The starting design is a 64-residue minibinder, two helices joined by a loop, set against a bacterial DUF4253 domain-containing protein. Its first helix makes most of the contacts, laying arginines and a lysine along a target surface rich in acidic and aromatic side chains.

Target: MQKQQKETIIPLLKTAEATRSYQTKYWFTYQDYLDPDDDFTDFVCERLEGKQPYLDLIQQVLAADQTAKIFVQVYGYEEYEHAAYTNTFVLSAETLLVLSRLSLSEIEHIFHAPEDIFPSDIGEERPDFAQQAFVVGEHGDLLPAETFIEEGHSAYYCWWD

Starting binder: DAELAALVEARIDRIAARKLAHHRRFVEERGYRPADPEKAGRLSPRQREQLRERLIRLARRNAR

This is the structural model for those sequences.
């Protein structure tokens, strides 16, 4: 994840927690979030270790639909403070958002194929799902998530509890 | 290093609380019904161990 993206998301999540306002959703491209070597981002799932299994699933989606766009939705964060050091900040997420021309059945087929890492729930999002969602761009800018939806795309969530 | 371990455990507990709160919102928004209500929205022992190792590594790296 780029420095400018960290500078943007930290205050946004802190403000959301302080105001208890969770209507606005923040997304990252899977490339920016699911870096196996990045300690700033965490993708928590009971059945999975690390980020690579999710990258493998994403590659299968892209192989079946080259127009697909996949994002990670952040739900929270944690700060670690040590007397001798600056704050350590970690993002938490457990949902992939998949924009694709594939049907729900095709998405389910891909994500259920690995017996040990399939999602807890897969579903199609409502038509207004992206109305208050923003992608945090590589320069730290907030991009309306709706601008990433192409004609013929459906939106799916894949959630690991 | 008992002080660091206590700070890491406290941070893991806050992460767990946020995960549970997120799970409740997700279920409410989508009507999801968990297969195992006792485990739903909670960190597994495996996830807690992974977080502990990561948080200790981050704290040691920030010490340098």
């Amino acid at each position: 994840m780029q420095k400018q993206q960290k500078e943007t998301i930290i205050p946004l999540l802190k403000t959301a927690e302080a105001t208890r306002s969770y209507q606005t959703k923040y997304w990252f491209t899977y490339q920016d979030y699911l870096d196996p070597d990045d300690d700033f981002t965490d993708f928590v799932c009971e059945r999975l270790e690390g980020k690579q299994p999710y990258l493998d699933l994403i590659q299968q989606v892209l192989a079946a639909d080259q127009t697909a766009k996949i994002f990670v939705q952040v739900y929270g964060y944690e700060e670690y403070e040590h007397a001798a050091y600056t704050n350590t900040f970690v993002l938490s997420a457990e949902t992939l958002l998949v924009l694709s021309r594939l049907s729900l059945s095709e998405i389910e087929h891909i994500f259920h194929a690995p017996e040990d890492i399939f999602p807890s729930d897969i579903g199609e999002e409502r038509p207004d799902f992206a109305q208050q969602a923003f992608v945090v761009g590589e320069h730290g800018d907030l991009l309306p998530a709706e601008t990433f939806i192409e004609e013929g795309h459906s939106a799916y969530y894949c959630w690991w509890d | 290093d008992a002080e660091l371990a206590a700070l890491v455990e406290a941070r893991i507990d806050r992460i767990a609380a946020r995960k549970l709160a997120h799970h409740r919102r997700f279920v409410e928004e989508r009507g999801y019904r968990p297969a195992d209500p006792e485990k739903a929205g909670r960190l597994s022992p495996r996830q807690r161990e992974q977080l502990r190792e990561r948080l200790i590594r981050l704290a040691r790296r920030n010490a340098r």

All structures and binding changes here come from computer prediction, not laboratory measurement. Each step makes substitutions in the best binder so far, called the reference.

## Step 1

Problem: Binder Arg14 forms a salt bridge with target Glu78 and hydrogen-bonds to the backbone of target Glu79. Would a variant with tyrosine in place of Arg14 beat the reference?

Solution: Probably not; it is predicted to fall short. No reliable pose emerges, perhaps because tyrosine cannot replace the charge pairing.

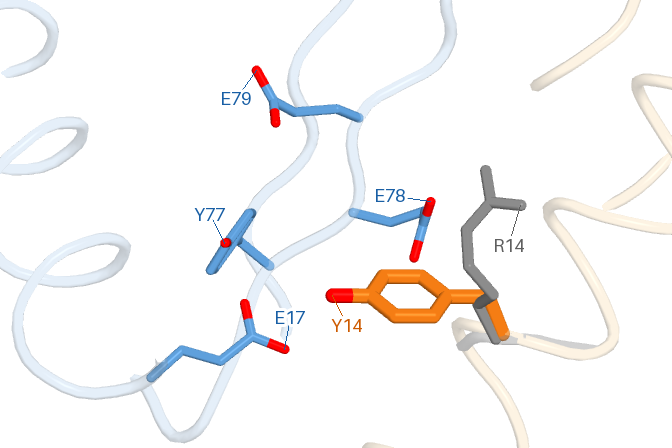
Tyrosine (orange) in place of Arg14 (gray), overlaid on the earlier pose near target Glu78 and Glu79 (blue). These views use one predicted model apiece and draw its polar contacts as dashes; the text follows the consensus of the predictions, so the two can differ.

## Step 2

Problem: Binder Ile15 touches target Glu78, Arg18 pairs with target Glu17 and Glu78, and Gln47 meets target Glu46. Would glutamate in place of Ile15, tyrosine in place of Arg18 and tryptophan in place of Gln47 raise or lower predicted binding?

Solution: Lower it, most likely. The binder's placement becomes uncertain. Adding an acid and removing a positive charge near target Glu78 may hurt, though no substitution is isolated.

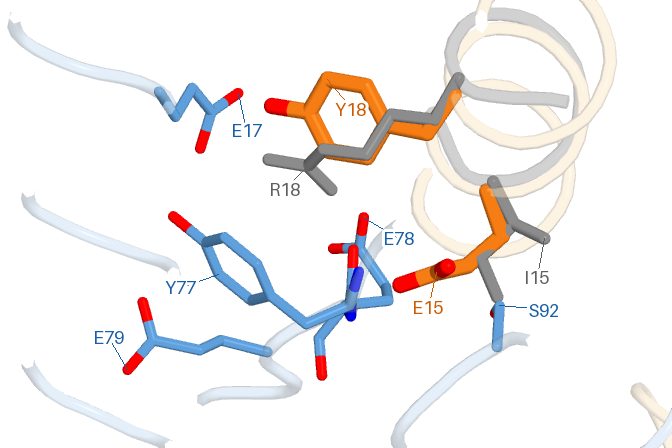
Glutamate and tyrosine in place of Ile15 and Arg18, overlaid on the earlier pose near target Glu17 and Glu78.

## Step 3

Problem: Binder Arg25, in the first helix, rests against target Tyr22. Does phenylalanine in place of Arg25 outperform the reference?

Solution: No; predicted performance is on par, so arginine stays. The pose shifts and the ring meets target Gln23 and Lys25. New contacts with target Tyr22 and Tyr75 may offset salt bridges lost by binder Arg14 and Lys19.

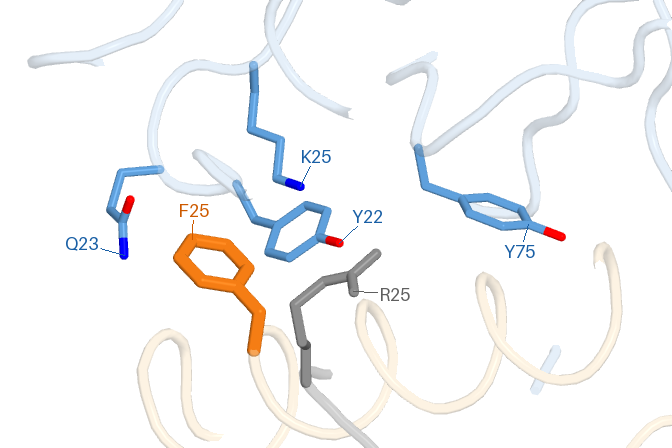
Phenylalanine in place of Arg25, with target Tyr22, Gln23 and Lys25.

## Step 4

Problem: Binder Lys19, in the first helix, bridges target Glu94 and Asp161. Is binding preserved with isoleucine in place of Lys19?

Solution: No, predicted binding is reduced. There is no dependable pose; a short hydrocarbon side chain presumably leaves both acids without their partner.

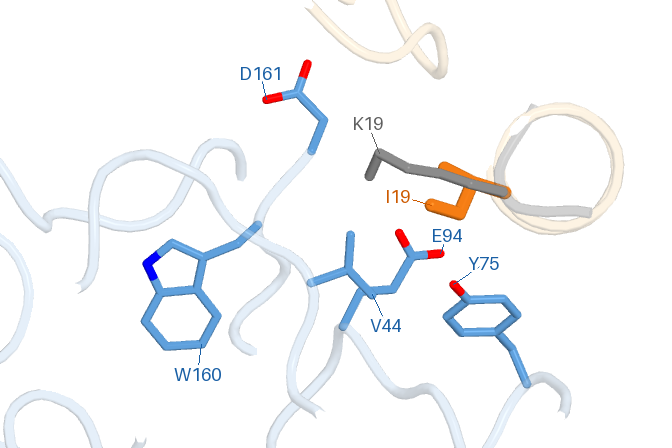
Isoleucine in place of Lys19, with target Glu94 and Asp161.

## Step 5

Problem: Binder Gln47, in the second helix, lies against target Glu46. If built, would a variant with arginine in place of Gln47 beat the reference?

Solution: Most likely, yes; predicted binding improves, and Arg47 is carried forward. It keeps that contact, reaches target Val44 and forms a salt bridge with target Asp42, while binder Ser44 hydrogen-bonds to target Glu46. A long, positive side chain seems to suit this acidic stretch.

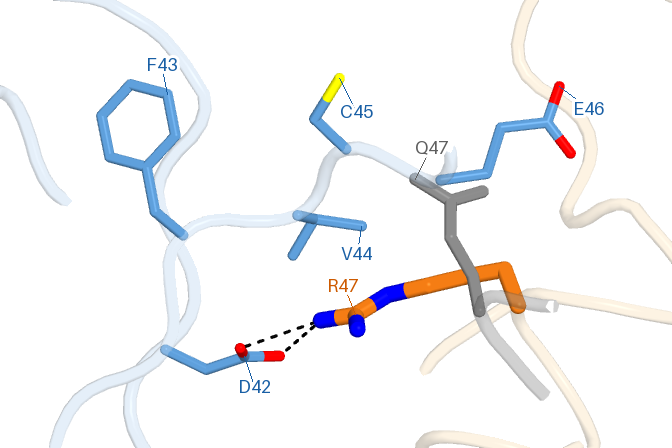
Arginine in place of Gln47, with target Asp42, Val44 and Glu46.

## Step 6

Problem: Binder Ala59, in the second helix, sits against target Tyr85. Would glycine in place of Ala59 be expected to raise or lower binding?

Solution: Lower it, most likely. Glycine only grazes target Tyr80. Losing the methyl group probably costs packing and may loosen the helix.

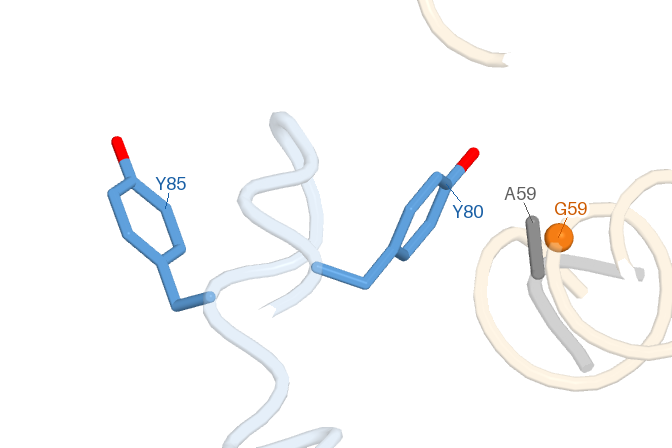
Glycine in place of Ala59, with target Tyr80 and Tyr85.

## Step 7

Problem: Besides pairing with target Glu17 and Glu78, binder Arg18 leans on and hydrogen-bonds to target Tyr77. Does alanine in place of Arg18 outperform the reference?

Solution: No; it is predicted to underperform by a wide margin. No convincing pose remains. Like tyrosine earlier, alanine lacks the charge that appears to anchor this network.

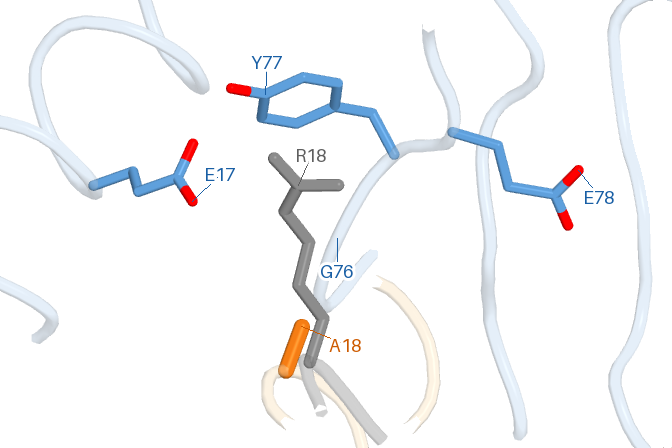
Alanine in place of Arg18, with target Glu17, Tyr77 and Glu78.

## Step 8

Problem: Tyr32, in the binder's loop, contacts target Ser120, Asp121 and Trp159. Is binding preserved with phenylalanine in place of Tyr32?

Solution: Yes, predicted binding is essentially preserved, and the reference stays. However, the binder sits differently, with the ring against target Phe40, Tyr80, His82, Tyr85 and Thr88. The tie therefore says little about the hydroxyl's value at the original site.

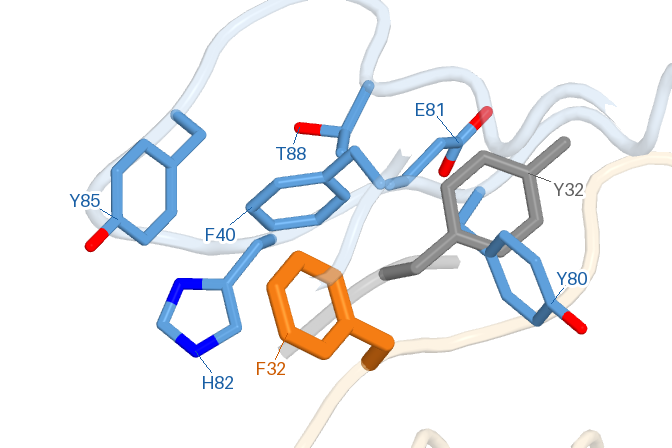
Phenylalanine in place of Tyr32, with the old binder overlaid on the new pose near target Phe40, Tyr80 and Tyr85.

## Step 9

Problem: Binder Arg25 still rests against target Tyr22. Would a variant with leucine in place of Arg25 beat the reference?

Solution: Probably not; it is predicted to fall far short. Leucine hardly reaches that ring, and packing against target Glu78 passes from binder Arg14 to Arg18. These small changes do not explain so large a drop.

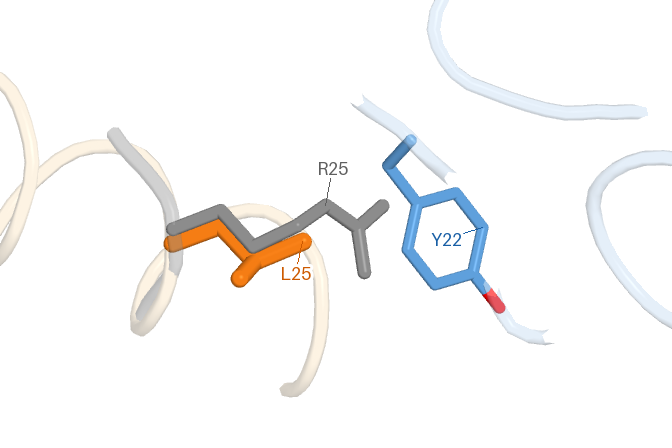
Leucine in place of Arg25, with target Tyr22.

## Step 10

Problem: With Arg47 now in the reference, would phenylalanine in place of Arg25, the neighbor of target Tyr22, raise or lower predicted binding?

Solution: Lower it, most likely. The ring meets target Lys25 and the binder's loop gains contacts, but salt bridges to target Glu78 and Asp161 disappear. Step 3 loses the same bridges yet ties, so compensation may be poorer here.

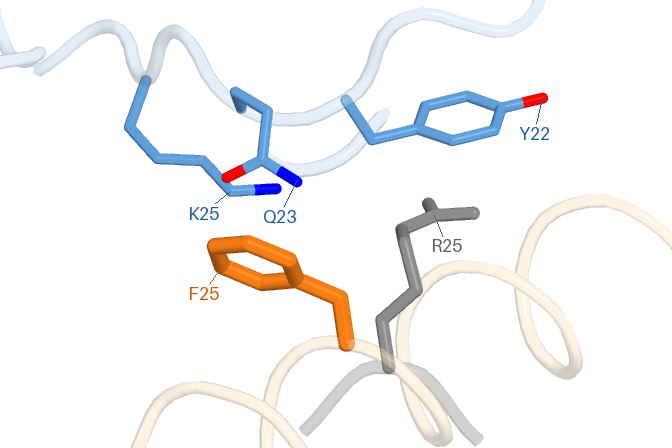
Phenylalanine in place of Arg25, with target Tyr22 and Lys25.

## Step 11

Problem: Binder Arg30 pairs with target Glu125 and touches target Tyr157, Gln50 has no steady partner, and Leu58 meets target Asp39 and Thr88. Does combining asparagine in place of Arg30, methionine in place of Gln50 and isoleucine in place of Leu58 outperform the reference?

Solution: No; predicted binding is far worse, and the pose is unresolved. Lost charge or isoleucine's poorer fit in a helix could contribute, but the effects cannot be separated.

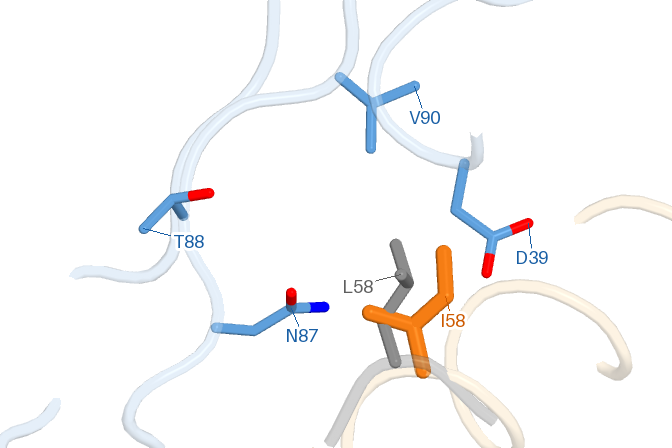
Isoleucine in place of Leu58, with target Asp39 and Thr88.

## Step 12

Problem: Binder Arg11, in the first helix, lies against target Glu78 and Tyr80. Is binding preserved with methionine in place of Arg11?

Solution: Preserved and improved, by prediction, so Met11 joins the reference. It keeps both contacts and adds target Glu79, while binder Glu3, Leu7 and Leu55 gain contacts with target His82, Glu81 and Tyr80, respectively. Arginine makes no salt bridge here, so a flexible nonpolar chain may fit better.

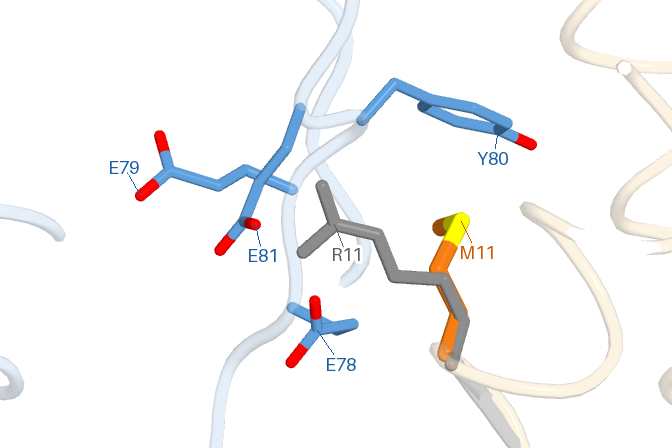
Methionine in place of Arg11, with target Glu78, Glu79 and Tyr80.

## Step 13

Problem: Binder Phe26 contacts target Tyr157 and Trp159, Arg33 has no steady partner, and Arg61 pairs with target Asp39. Would histidine in place of Phe26, glutamate in place of Arg33 and lysine in place of Arg61 together beat the reference?

Solution: Probably not; they are predicted to be even, and none is kept. Histidine retains the ring contacts and hydrogen-bonds to target Asp121, glutamate finds no partner, and lysine keeps the pairing. Binder Arg57 loses its bridge to target Asp39, possibly cancelling a gain.

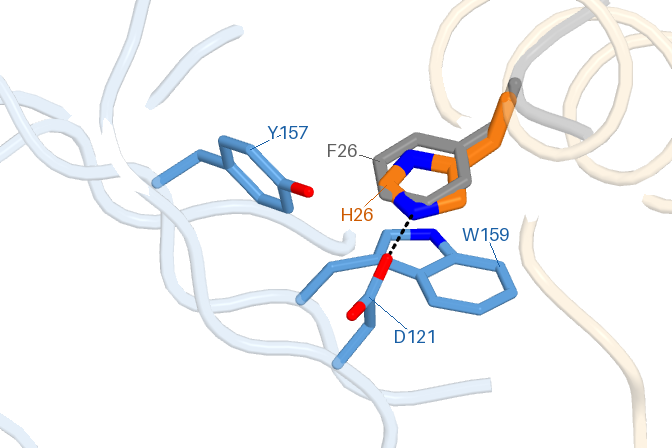
Histidine in place of Phe26, with target Asp121, Tyr157 and Trp159.

## Step 14

Problem: Binder Lys19 pairs with target Glu94 and Asp161, Arg30 with target Glu125, and Ala63 touches target Tyr85. Would methionine in place of Lys19, valine in place of Arg30 and tyrosine in place of Ala63 raise or lower predicted binding?

Solution: Lower it, most likely. Methionine and valine retain packing against target Val44 and Tyr157, respectively, and tyrosine adds target Ala84. The salt bridges vanish, which probably outweighs the gains, though no single substitution can be blamed.

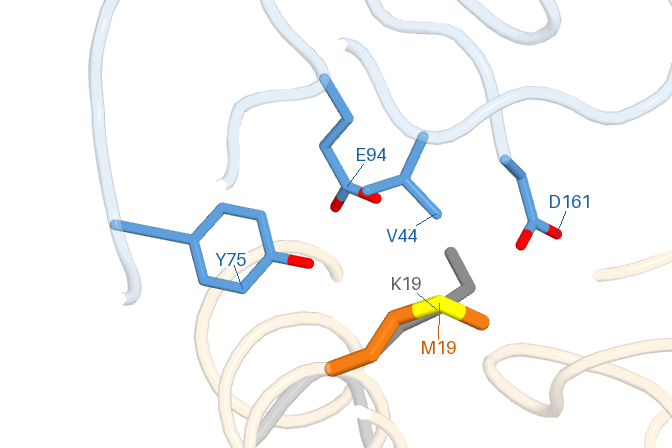
Methionine in place of Lys19, with target Val44, Glu94 and Asp161.

## Step 15

Problem: Binder His23 touches target Trp159 and hydrogen-bonds to target Asp161, Phe26 contacts target Tyr157 and Trp159, and Gln50 brushes target Glu46 and Glu49. Does combining phenylalanine in place of His23, histidine in place of Phe26 and valine in place of Gln50 outperform the reference?

Solution: Yes, it is predicted to, and all three are kept. Phenylalanine lies against target Trp159 and Asp161, histidine adds its hydrogen bond to target Asp121, and valine skims target Glu49. Exchanging the rings may match this patch better, but the credit belongs to the set.

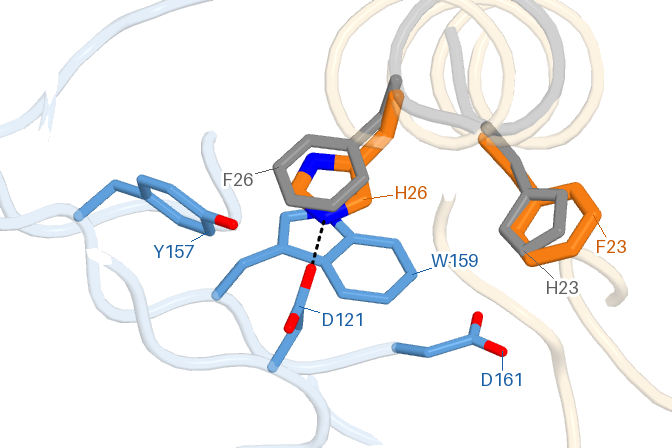
Phenylalanine and histidine in place of His23 and Phe26, with target Asp121, Trp159 and Asp161.

## Step 16

Problem: Binder Pro45 begins the second helix and has no lasting target contact. Is binding preserved with alanine in place of Pro45?

Solution: Yes, predicted binding is essentially preserved, and proline stays. Alanine also lacks a partner, which may explain the tie, although binder Arg18 loses a hydrogen bond to target Tyr77.

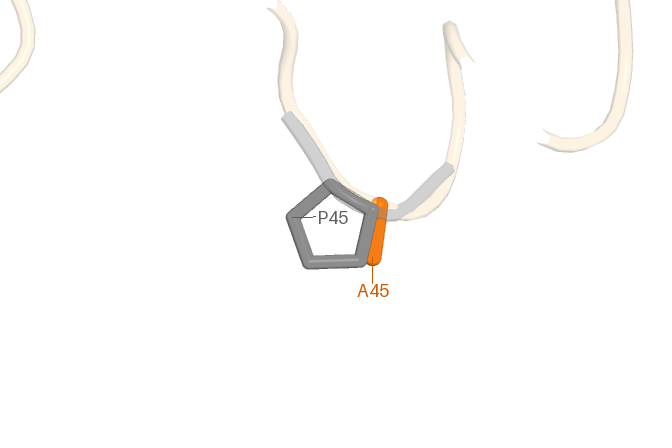
Alanine in place of Pro45, with no target residue close enough to draw.

## Step 17

Problem: Binder Arg61, in the second helix, pairs with target Asp39. Would lysine in place of Arg61 alone beat the reference?

Solution: Probably not; the two are predicted to be even, so arginine stays. Lysine keeps the salt bridge, suggesting either positive side chain serves. Binder Arg18 again loses a hydrogen bond without evident cost.

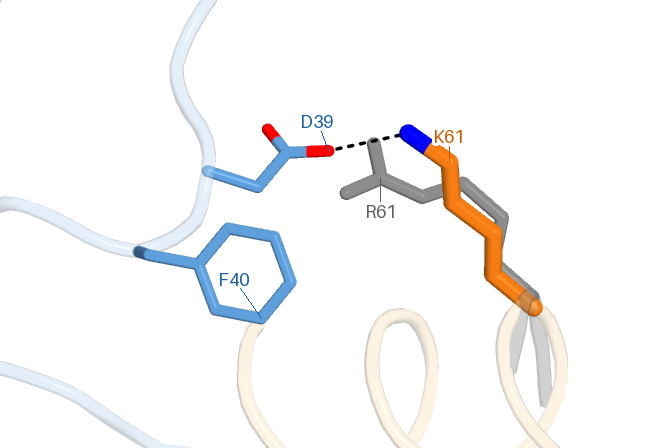
Lysine in place of Arg61, with target Asp39 and Phe40.

## Step 18

Problem: Binder Arg57 also pairs with target Asp39. Would glutamate in place of Arg57 be expected to raise or lower binding?

Solution: Neither; predicted binding is about the same, and the reference stands. Glutamate makes no steady contact. The bridge may be dispensable because binder Arg61 serves the same acid.

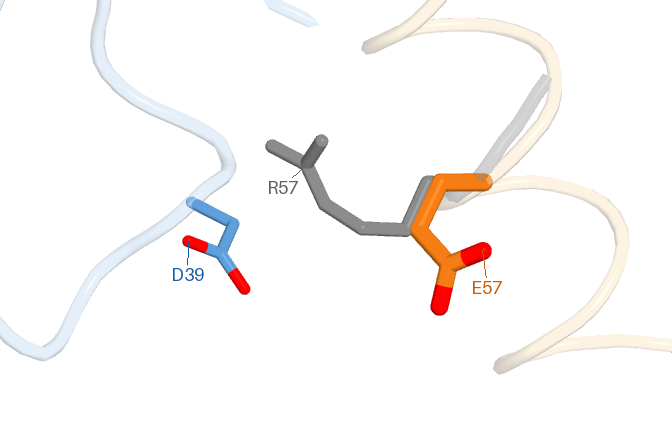
Glutamate in place of Arg57, with target Asp39.

## What the target wants

The best design carries Met11, Phe23, His26, Arg47 and Val50, and is predicted to bind far better than the start, with a confidently modelled interface.

Final binder: DAELAALVEAMIDRIAARKLAHFRRHVEERGYRPADPEKAGRLSPRRREVLRERLIRLARRNAR

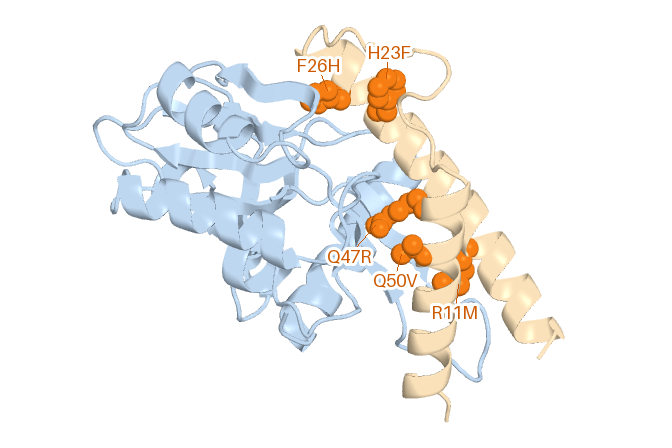
The final complex, with the target pale blue, the binder pale orange and the substituted side chains as orange spheres.

The predictions favor positive side chains where they pair with target acids: binder Arg18 above all, along with Arg14, Lys19 and Arg47. Binder Arg30 may belong with them, though it is changed only in combinations. Where the binder meets the target loop around Tyr80 and Tyr85, they favor nonpolar packing from binder Met11 and Ala59. Binder Phe23 and His26, beside target Trp159, are supported as a set with Val50.

Binder positions 45, 57 and 61 tolerate the substitutions tried. The predictions argue against removing the first helix's salt bridges to target acids, putting glycine at binder position 59, or trading binder Arg25 for leucine or phenylalanine.